The surface covered by the binder is largely helical, with exposed methionine and leucine side chains near the target's N-terminus and acidic residues on either side. The target is a bacterial NIF system FeS cluster assembly NifU N-terminal domain-containing protein, and the binder is a helical minibinder of 90 residues.

Target sequence: MMLDGLYQEIILDHYKNPHGRGLRDPFDGEAHHVNPTCGDEITVRVNSDLSEISYDGLGCSISQASASVLHELLQGKDAASVAEIHHSFVELMQSRGQIEPDEEVLGDGIAFAGVAKFPARVKCALLPWMAFKDAAVRAGVDVGASPEVKA

Starting binder sequence: MSRELAEAAFMYMLLSGHSYERLERFVRRHGLPPRYERLVKYFSKNPEKRERLRRYAPGSKTFRRYRRLLEKRFDELSEEERREVLRPPR

The two are predicted to dock like this:
Amino acid sequence: MMLDGLYQEIILDHYKNPHGRGLRDPFDGEAHHVNPTCGDEITVRVNSDLSEISYDGLGCSISQASASVLHELLQGKDAASVAEIHHSFVELMQSRGQIEPDEEVLGDGIAFAGVAKFPARVKCALLPWMAFKDAAVRAGVDVGASPEVKA
Amino acid sequence: MSRELAEAAFMYMLLSGHSYERLERFVRRHGLPPRYERLVKYFSKNPEKRERLRRYAPGSKTFRRYRRLLEKRFDELSEEERREVLRPPR
Repeated sequence: MMLDGLYQEIILDHYKNPHGRGLRDPFDGEAHHVNPTCGDEITVRVNSDLSEISYDGLGCSISQASASVLHELLQGKDAASVAEIHHSFVELMQSRGQIEPDEEVLGDGIAFAGVAKFPARVKCALLPWMAFKDAAVRAGVDVGASPEVKA
Repeated sequence: MSRELAEAAFMYMLLSGHSYERLERFVRRHGLPPRYERLVKYFSKNPEKRERLRRYAPGSKTFRRYRRLLEKRFDELSEEERREVLRPPR
């Protein structure tokens, strides 16, 4: 698909110019996750009011670009908006490329529609989002509550 | 022009710096899928994102692929389409 080339350029931009990289203090929750398949790792820190999200990690361009997109989308949002965006990204990544993502919800996260076609890459893309959810739970924030009420 | 060629022309125009008005008109004229209109709208609301991509585009394999496809299939473009797609952006 011709859009896959544009999506690769968006991913490359986030990889080269990351948003929110660098662990910050103080924080209310922290989680460290490793992708056992590729060895990518990330640490995510959050405040309980979600005013500060930070991360640092090592890994492939997909996981690092995904973390940058996460920060850009979620930094400073309320818990309900965070839950909606998080759910939408996970759904996209689990879609096997069958969902056309909504840029009003996912912003640059739409670039990961191409990644969703490749099961081997999906775990790389999800790593920061799973670490963020864990860190948010540890901070006392429920980001898994739910999109089914929005219908 | 064919759907494949029109999509490549859109991407070339986007990364070459054509105005959002030209991009919108191109999408409508050539009947591209609705996601192309949404992309034009997205970048028009986020011009710094487009400018970052355009900064790297001349050296990218992606941009060269779009350009080569247009050059290889130049004869499939009408004179009007050639002017629309290939003239310098303003």

Every structure and change in binding described here is a computed prediction, not a measurement. Each trial makes replacements in the current lead, the best binder so far, and is judged against it.

## Trial 1

With asparagine in place of Leu14, serine in place of Phe43 and arginine in place of Tyr66, the binder scores far below the starting design. Leu14 (helix 1) and, marginally, Phe43 (helix 3) touch the target's Leu6, while Tyr66 (helix 5) lies against its Met2. No reliable structure emerges, but polar side chains probably suit this hydrophobic patch poorly.

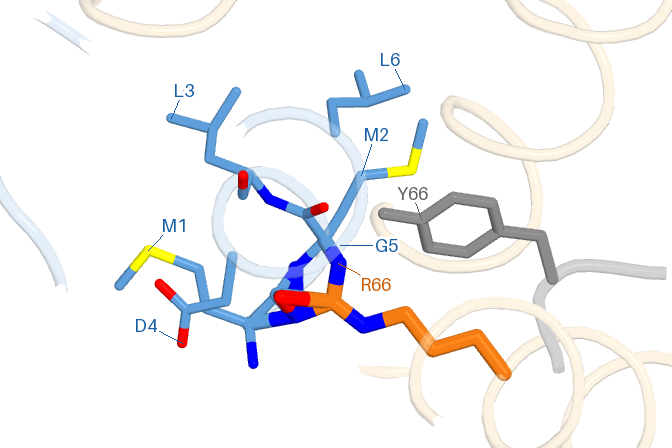
Arginine (orange) in place of Tyr66 (gray), with target residues Met1 to Leu6 in blue. These views use one predicted model apiece and draw its polar contacts as dashes; the text follows the consensus of the predictions, so the two can differ.

## Trial 2

Tyrosine in place of Glu7, alanine in place of Leu14 and phenylalanine in place of Tyr42 are predicted to destabilize the complex greatly. The new geometry is uncertain. Phenylalanine lacks the hydroxyl through which Tyr42 (helix 3) hydrogen-bonds to the target's Asp108, and the helix 1 replacements may disturb contacts with its Met2 and Leu6.

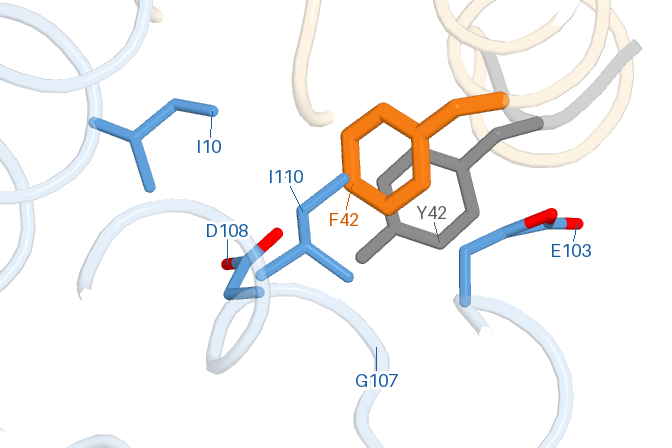
Phenylalanine in place of Tyr42, with the target's Glu103, Gly107 and Asp108.

## Trial 3

Phenylalanine in place of Leu39 and leucine in place of Thr62 score far below the current lead. On helix 3, the ring extends a contact with the target's Leu6 to its Leu3, Tyr7 and Ile110. On helix 5, leucine still touches the target's Gly5 and Glu9 but cannot hydrogen-bond to the latter, and binder Ala8 loses target Met2. These losses may outweigh the added packing.

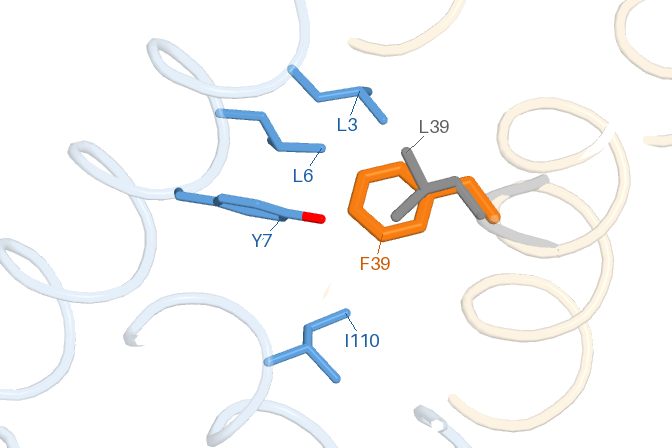
Phenylalanine in place of Leu39, with the target's Leu3, Leu6, Tyr7 and Ile110.

## Trial 4

Aspartate in place of Glu4 and histidine in place of Tyr56 leave predicted stability about unchanged and are not kept. The shorter acid on helix 1 loses steady contact with the target's Met2, apparently at little cost. Histidine on helix 4, like tyrosine, only grazes the target's Asp13 and Asn17.

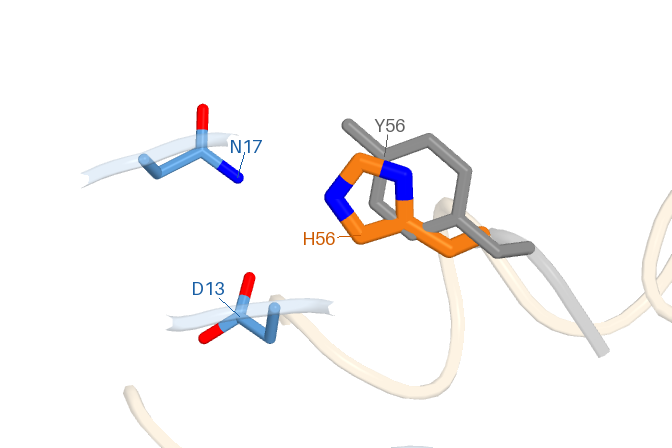
Histidine in place of Tyr56, with the target's Asp13 and Asn17.

## Trial 5

Aspartate in place of Glu7, tryptophan in place of Arg35 and methionine in place of Lys49 are predicted to destabilize the complex severely. Arg35 (helix 3) forms a salt bridge with the target's Glu100, and Lys49 (helix 4) with its Glu72 and Asp108. The variant cannot be placed reliably, but its neutral side chains could not preserve these pairings.

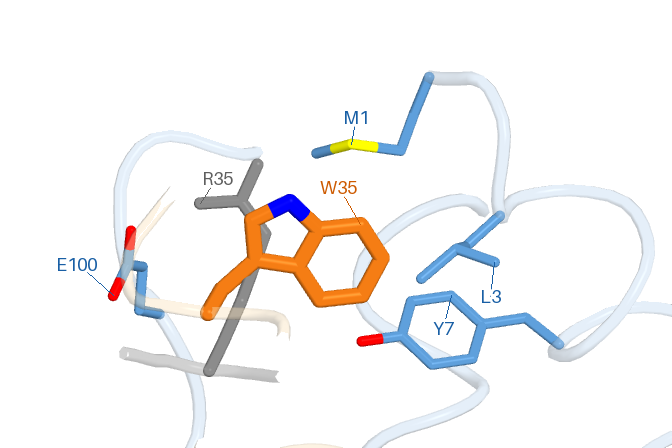
Tryptophan in place of Arg35, with the target's Leu3 and Glu100.

## Trial 6

A design with histidine in place of Arg35, alanine in place of Tyr36 and tyrosine in place of Arg52 scores far below the current lead. Its contacts are unresolved. It probably gives up the packing of Tyr36 (helix 3) against the target's Leu3, along with salt bridges from Arg35 to target Glu100 and from Arg52 (helix 4) to target Asp13.

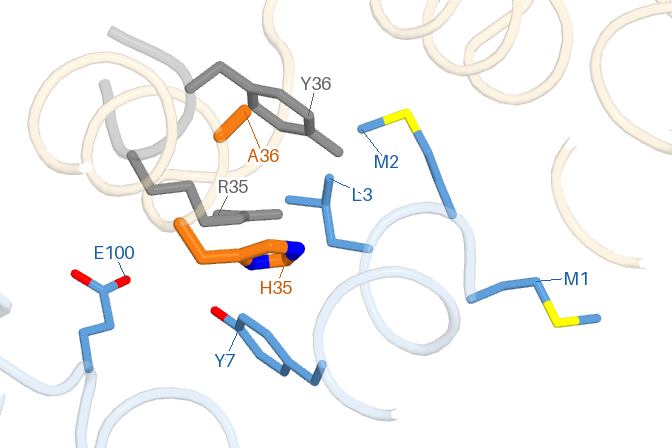
Histidine in place of Arg35 and alanine in place of Tyr36, with the target's Leu3 and Glu100.

## Trial 7

Leucine in place of Ala8, methionine in place of Tyr42 and phenylalanine in place of Tyr66 bring a large predicted destabilization. Ala8 (helix 1) rests against the target's Met2, while the tyrosines hydrogen-bond to its Asp108 and its Met2 backbone. Losing their hydroxyls is a plausible cause, though there is no dependable model to show it.

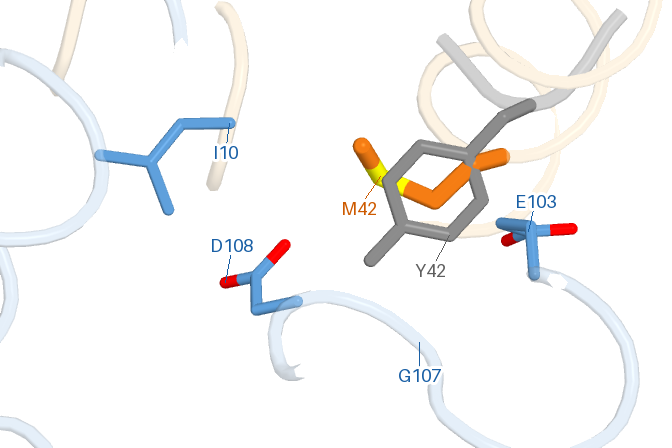
Methionine in place of Tyr42, with the target's Glu103, Gly107 and Asp108.

## Trial 8

Isoleucine in place of Met11 and valine in place of Tyr56 are predicted to stabilize the complex, and this design becomes the current lead. On helix 1, position 11 shifts from the target's Leu3 and Leu6 to its Met2 and Leu3. Valine makes no lasting contact, and binder Tyr66 gains a hydrogen bond to the backbone of target Gly5. The branched isoleucine may seat the hydrophobic patch better, but neither replacement is tested alone.

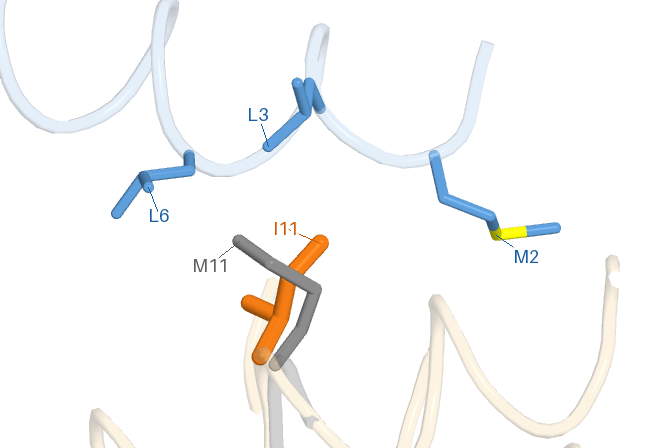
Isoleucine in place of Met11, with the target's Met2, Leu3 and Leu6.

## Trial 9

With leucine in place of Arg38, methionine in place of Arg52 and alanine in place of Arg65, the binder scores far below the current lead. Salt bridges vanish between Arg38 (helix 3) and target Glu100 and Glu103, and between Arg52 and target Asp13. Position 65 (helix 5) has no steady contact either way. Helix 1 also loses packing, and new contacts, including methionine against target Ile10, apparently cannot compensate.

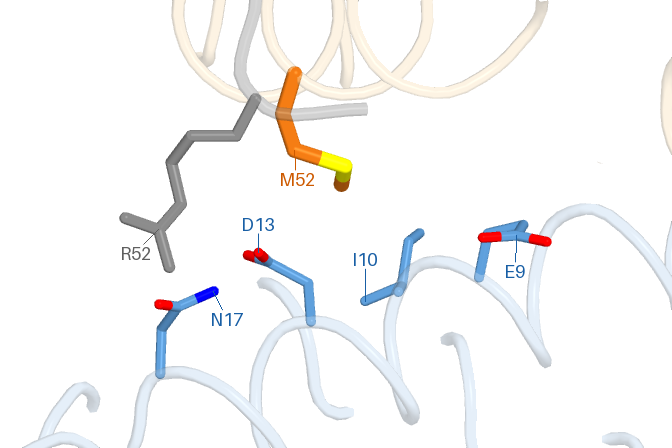
Methionine in place of Arg52, with the target's Ile10 and Asp13.

## Trial 10

Aspartate in place of Phe43 and isoleucine in place of Arg65 are predicted to destabilize the complex greatly. Contacts explain little: Phe43 only brushes the target's Leu6 and Ile10, and the variant's placement is uncertain. A charge at this hydrophobic position might disturb the binder's own fold.

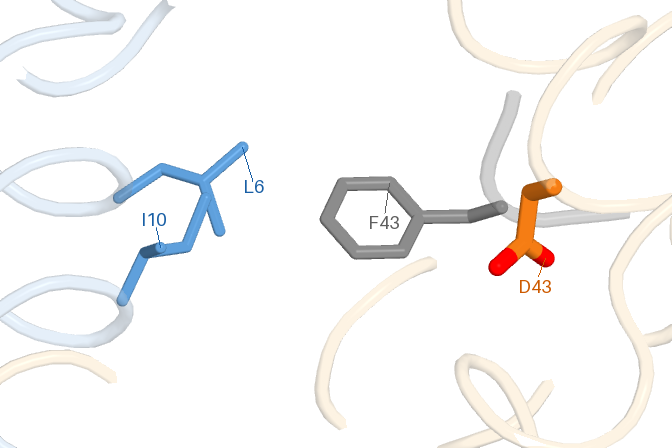
Aspartate in place of Phe43, with the target's Leu6 and Ile10.

## Trial 11

Valine in place of Ile11, lysine in place of Arg52 and leucine in place of Arg65 score about level with the current lead, which stays. Valine trades the target's Met2 and Leu3 for its Leu6, lysine keeps the salt bridge to its Asp13, and leucine finds no steady partner. Conserving side-chain character seems sufficient here.

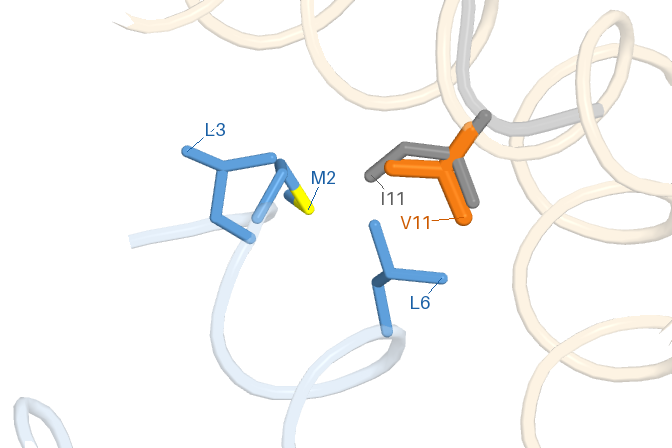
Valine in place of Ile11, with the target's Met2, Leu3 and Leu6.

## Trial 12

Arginine in place of Thr62 and tryptophan in place of Tyr66 are predicted to destabilize the complex sharply. Arginine hydrogen-bonds to the target's Gln8 and pairs with its Glu9, which also accepts a hydrogen bond from binder Ser60. Tryptophan rests on target Gly5 but loses tyrosine's backbone hydrogen bonds and its packing against target Met2, perhaps the costlier change.

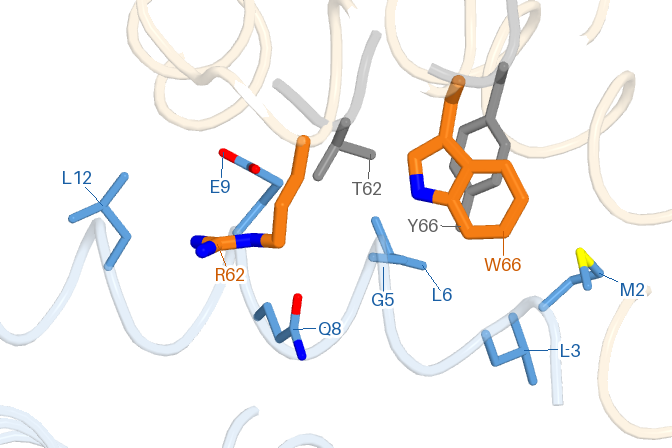
Arginine in place of Thr62 and tryptophan in place of Tyr66, with the target's Met2, Gly5, Gln8 and Glu9.

## Trial 13

Proline in place of Ala8, asparagine in place of Tyr42 and tyrosine in place of Thr62 score far below the current lead. No trustworthy arrangement is found. Proline may distort helix 1, asparagine may fall short of the target's Asp108, and tyrosine may crowd its Gly5 and Glu9.

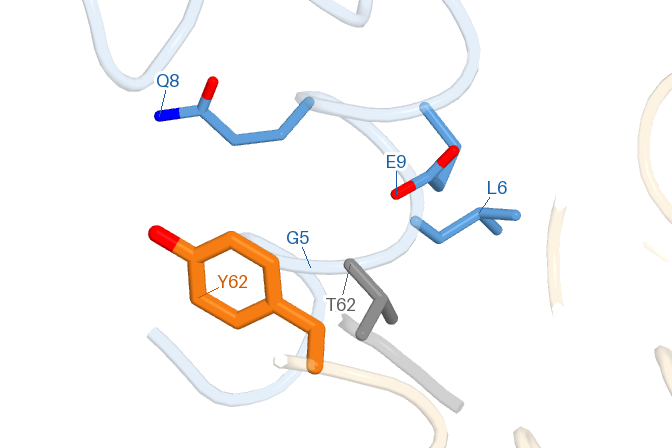
Tyrosine in place of Thr62, with the target's Gly5, Gln8 and Glu9.

## Trial 14

For isoleucine in place of Arg35, isoleucine in place of Arg52 and glutamine in place of Thr62, the prediction is a large destabilization. The new contacts are unknown, but isoleucine cannot keep Arg52's salt bridge to the target's Asp13, and the longer glutamine may miss threonine's hydrogen bond to its Glu9.

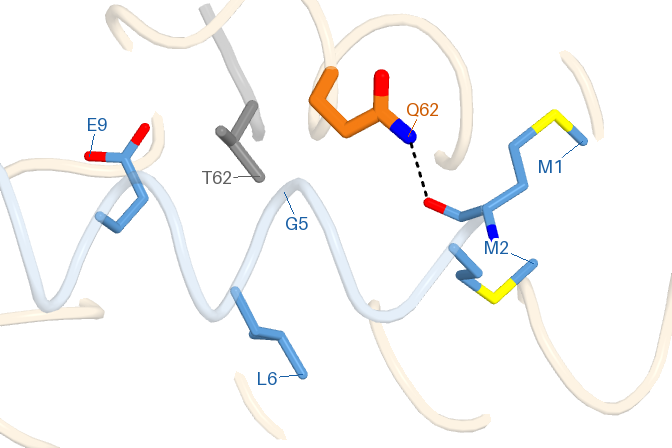
Glutamine in place of Thr62, with the target's Gly5, Leu6 and Glu9.

## Trial 15

Glutamate in place of Leu14 and lysine in place of Arg35 score far below the current lead. Position 14 loses the target's Leu6, while lysine keeps its Leu3 but not its Glu100. Binder Tyr66 also loses its hydrogen bond to target Gly5. A carboxylate is probably a poor neighbour for leucine, especially on an acidic target.

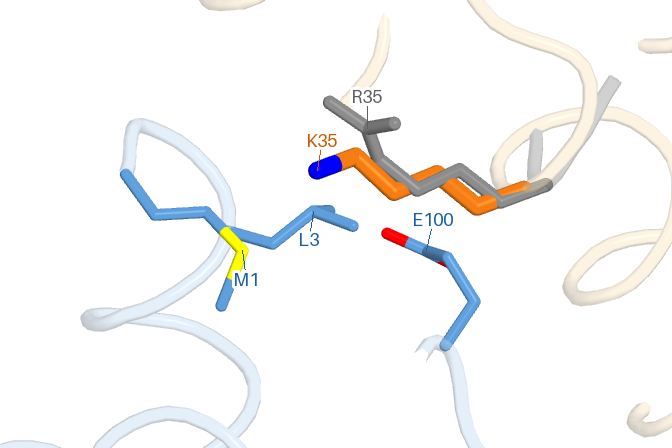
Lysine in place of Arg35, with the target's Met1, Leu3 and Glu100.

## Trial 16

Aspartate in place of Glu7, phenylalanine in place of Leu39 and alanine in place of Leu53 are predicted to destabilize the complex severely. In the current lead, Glu7 meets target Met2, Leu39 meets target Leu3, and Leu53 (helix 4) covers target Glu9 and Ile10. Without a credible structure, lost packing at 7 and 53 and crowding at 39 remain conjectures.

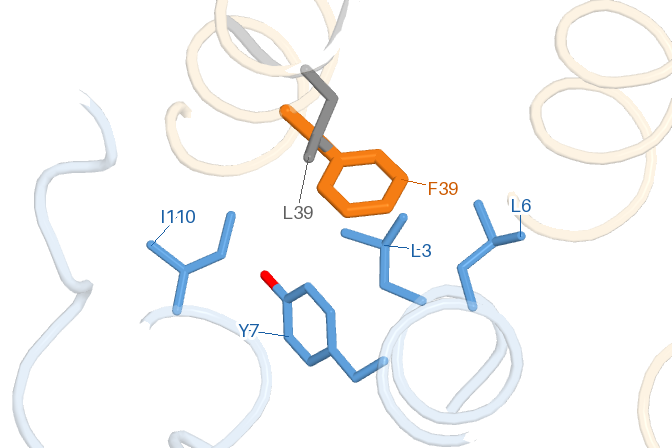
Phenylalanine in place of Leu39, with the target's Leu3, Leu6, Tyr7 and Ile110.

## Trial 17

With glutamine in place of Arg35, asparagine in place of Thr62 and aspartate in place of Glu71, the binder scores above the current lead and succeeds it. Glutamine retains packing against the target's Leu3 and Glu100, and position 71 (helix 5) has no steady contact before or after. Asparagine keeps threonine's contacts, and its amide adds a hydrogen bond to target Gln8. Further hydrogen bonds link binder Ser60 to target Glu9 and binder Tyr66 to the backbone of target Leu6. This richer network may explain the gain, though no replacement is isolated.

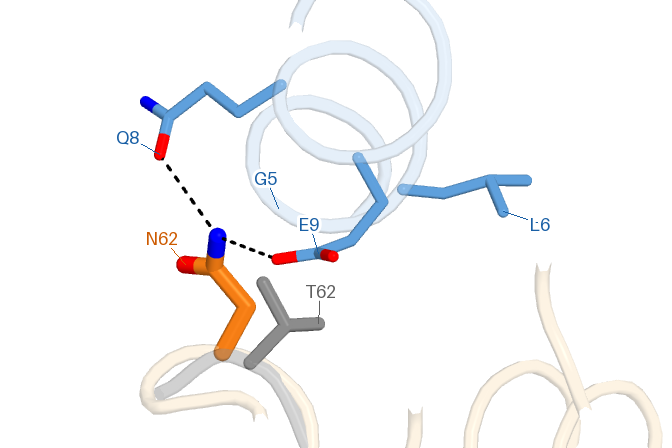
Asparagine in place of Thr62, with the target's Gly5, Leu6, Gln8 and Glu9.

## Trial 18

Leucine in place of Ala8, arginine in place of Val56 and threonine in place of Asn62 score below the current lead. Leucine makes fuller contact with the target's Met2, arginine only skims its Asp13, and threonine forfeits the hydrogen bond to its Gln8. Binder Tyr66 loses its packing against target Met2 and Gly5 and its bond to target Leu6, suggesting that a looser helix 5 contact contributes.

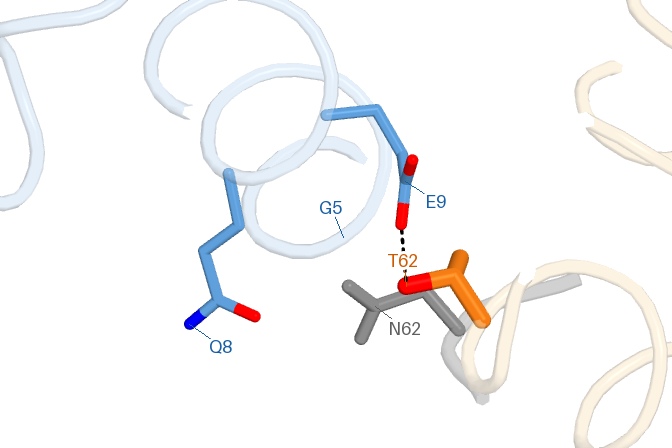
Threonine in place of Asn62, with the target's Gly5, Gln8 and Glu9.

## The resulting interface

The best design is that of trial 17, which scores far above the start and carries Ile11, Gln35, Val56, Asn62 and Asp71.

Final binder sequence: MSRELAEAAFIYMLLSGHSYERLERFVRRHGLPPQYERLVKYFSKNPEKRERLRRVAPGSKNFRRYRRLLDKRFDELSEEERREVLRPPR

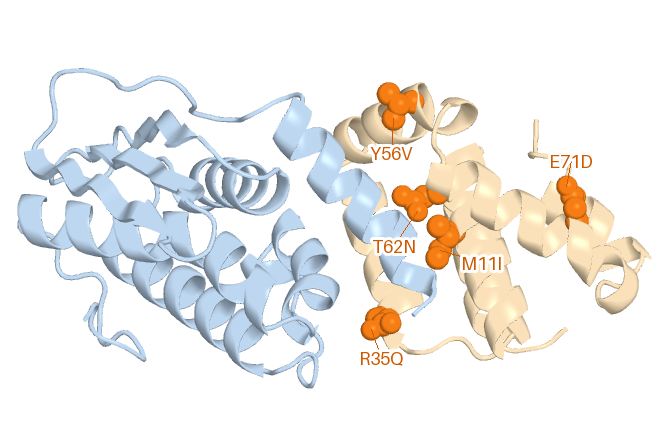
The final complex, with the target pale blue, the binder pale orange and side chains that differ from the start as orange spheres.

Because the replacements come in groups, preferences at single positions are inferences. The predictions favor hydrophobic cover for the target's Met2, Leu3 and Leu6, supplied by binder Ile11, Leu14, Tyr36, Leu39 and Leu69, with Leu53 over target Ile10. Around this patch they favor positive charges at binder positions 38, 49 and 52, facing the target's acids, whereas neutral glutamine serves at 35. They also favor tyrosines at 42 and 66, hydrogen-bonded to the target's Asp108 and N-terminal backbone, and a small polar residue at 62, with asparagine reaching both target Gln8 and Glu9.

They disfavor designs that put polar residues at 14 or 43, remove the charges at 38, 49 or 52, replace Tyr42 or Tyr66, or place bulky side chains at 39 or 62, even when new contacts appear.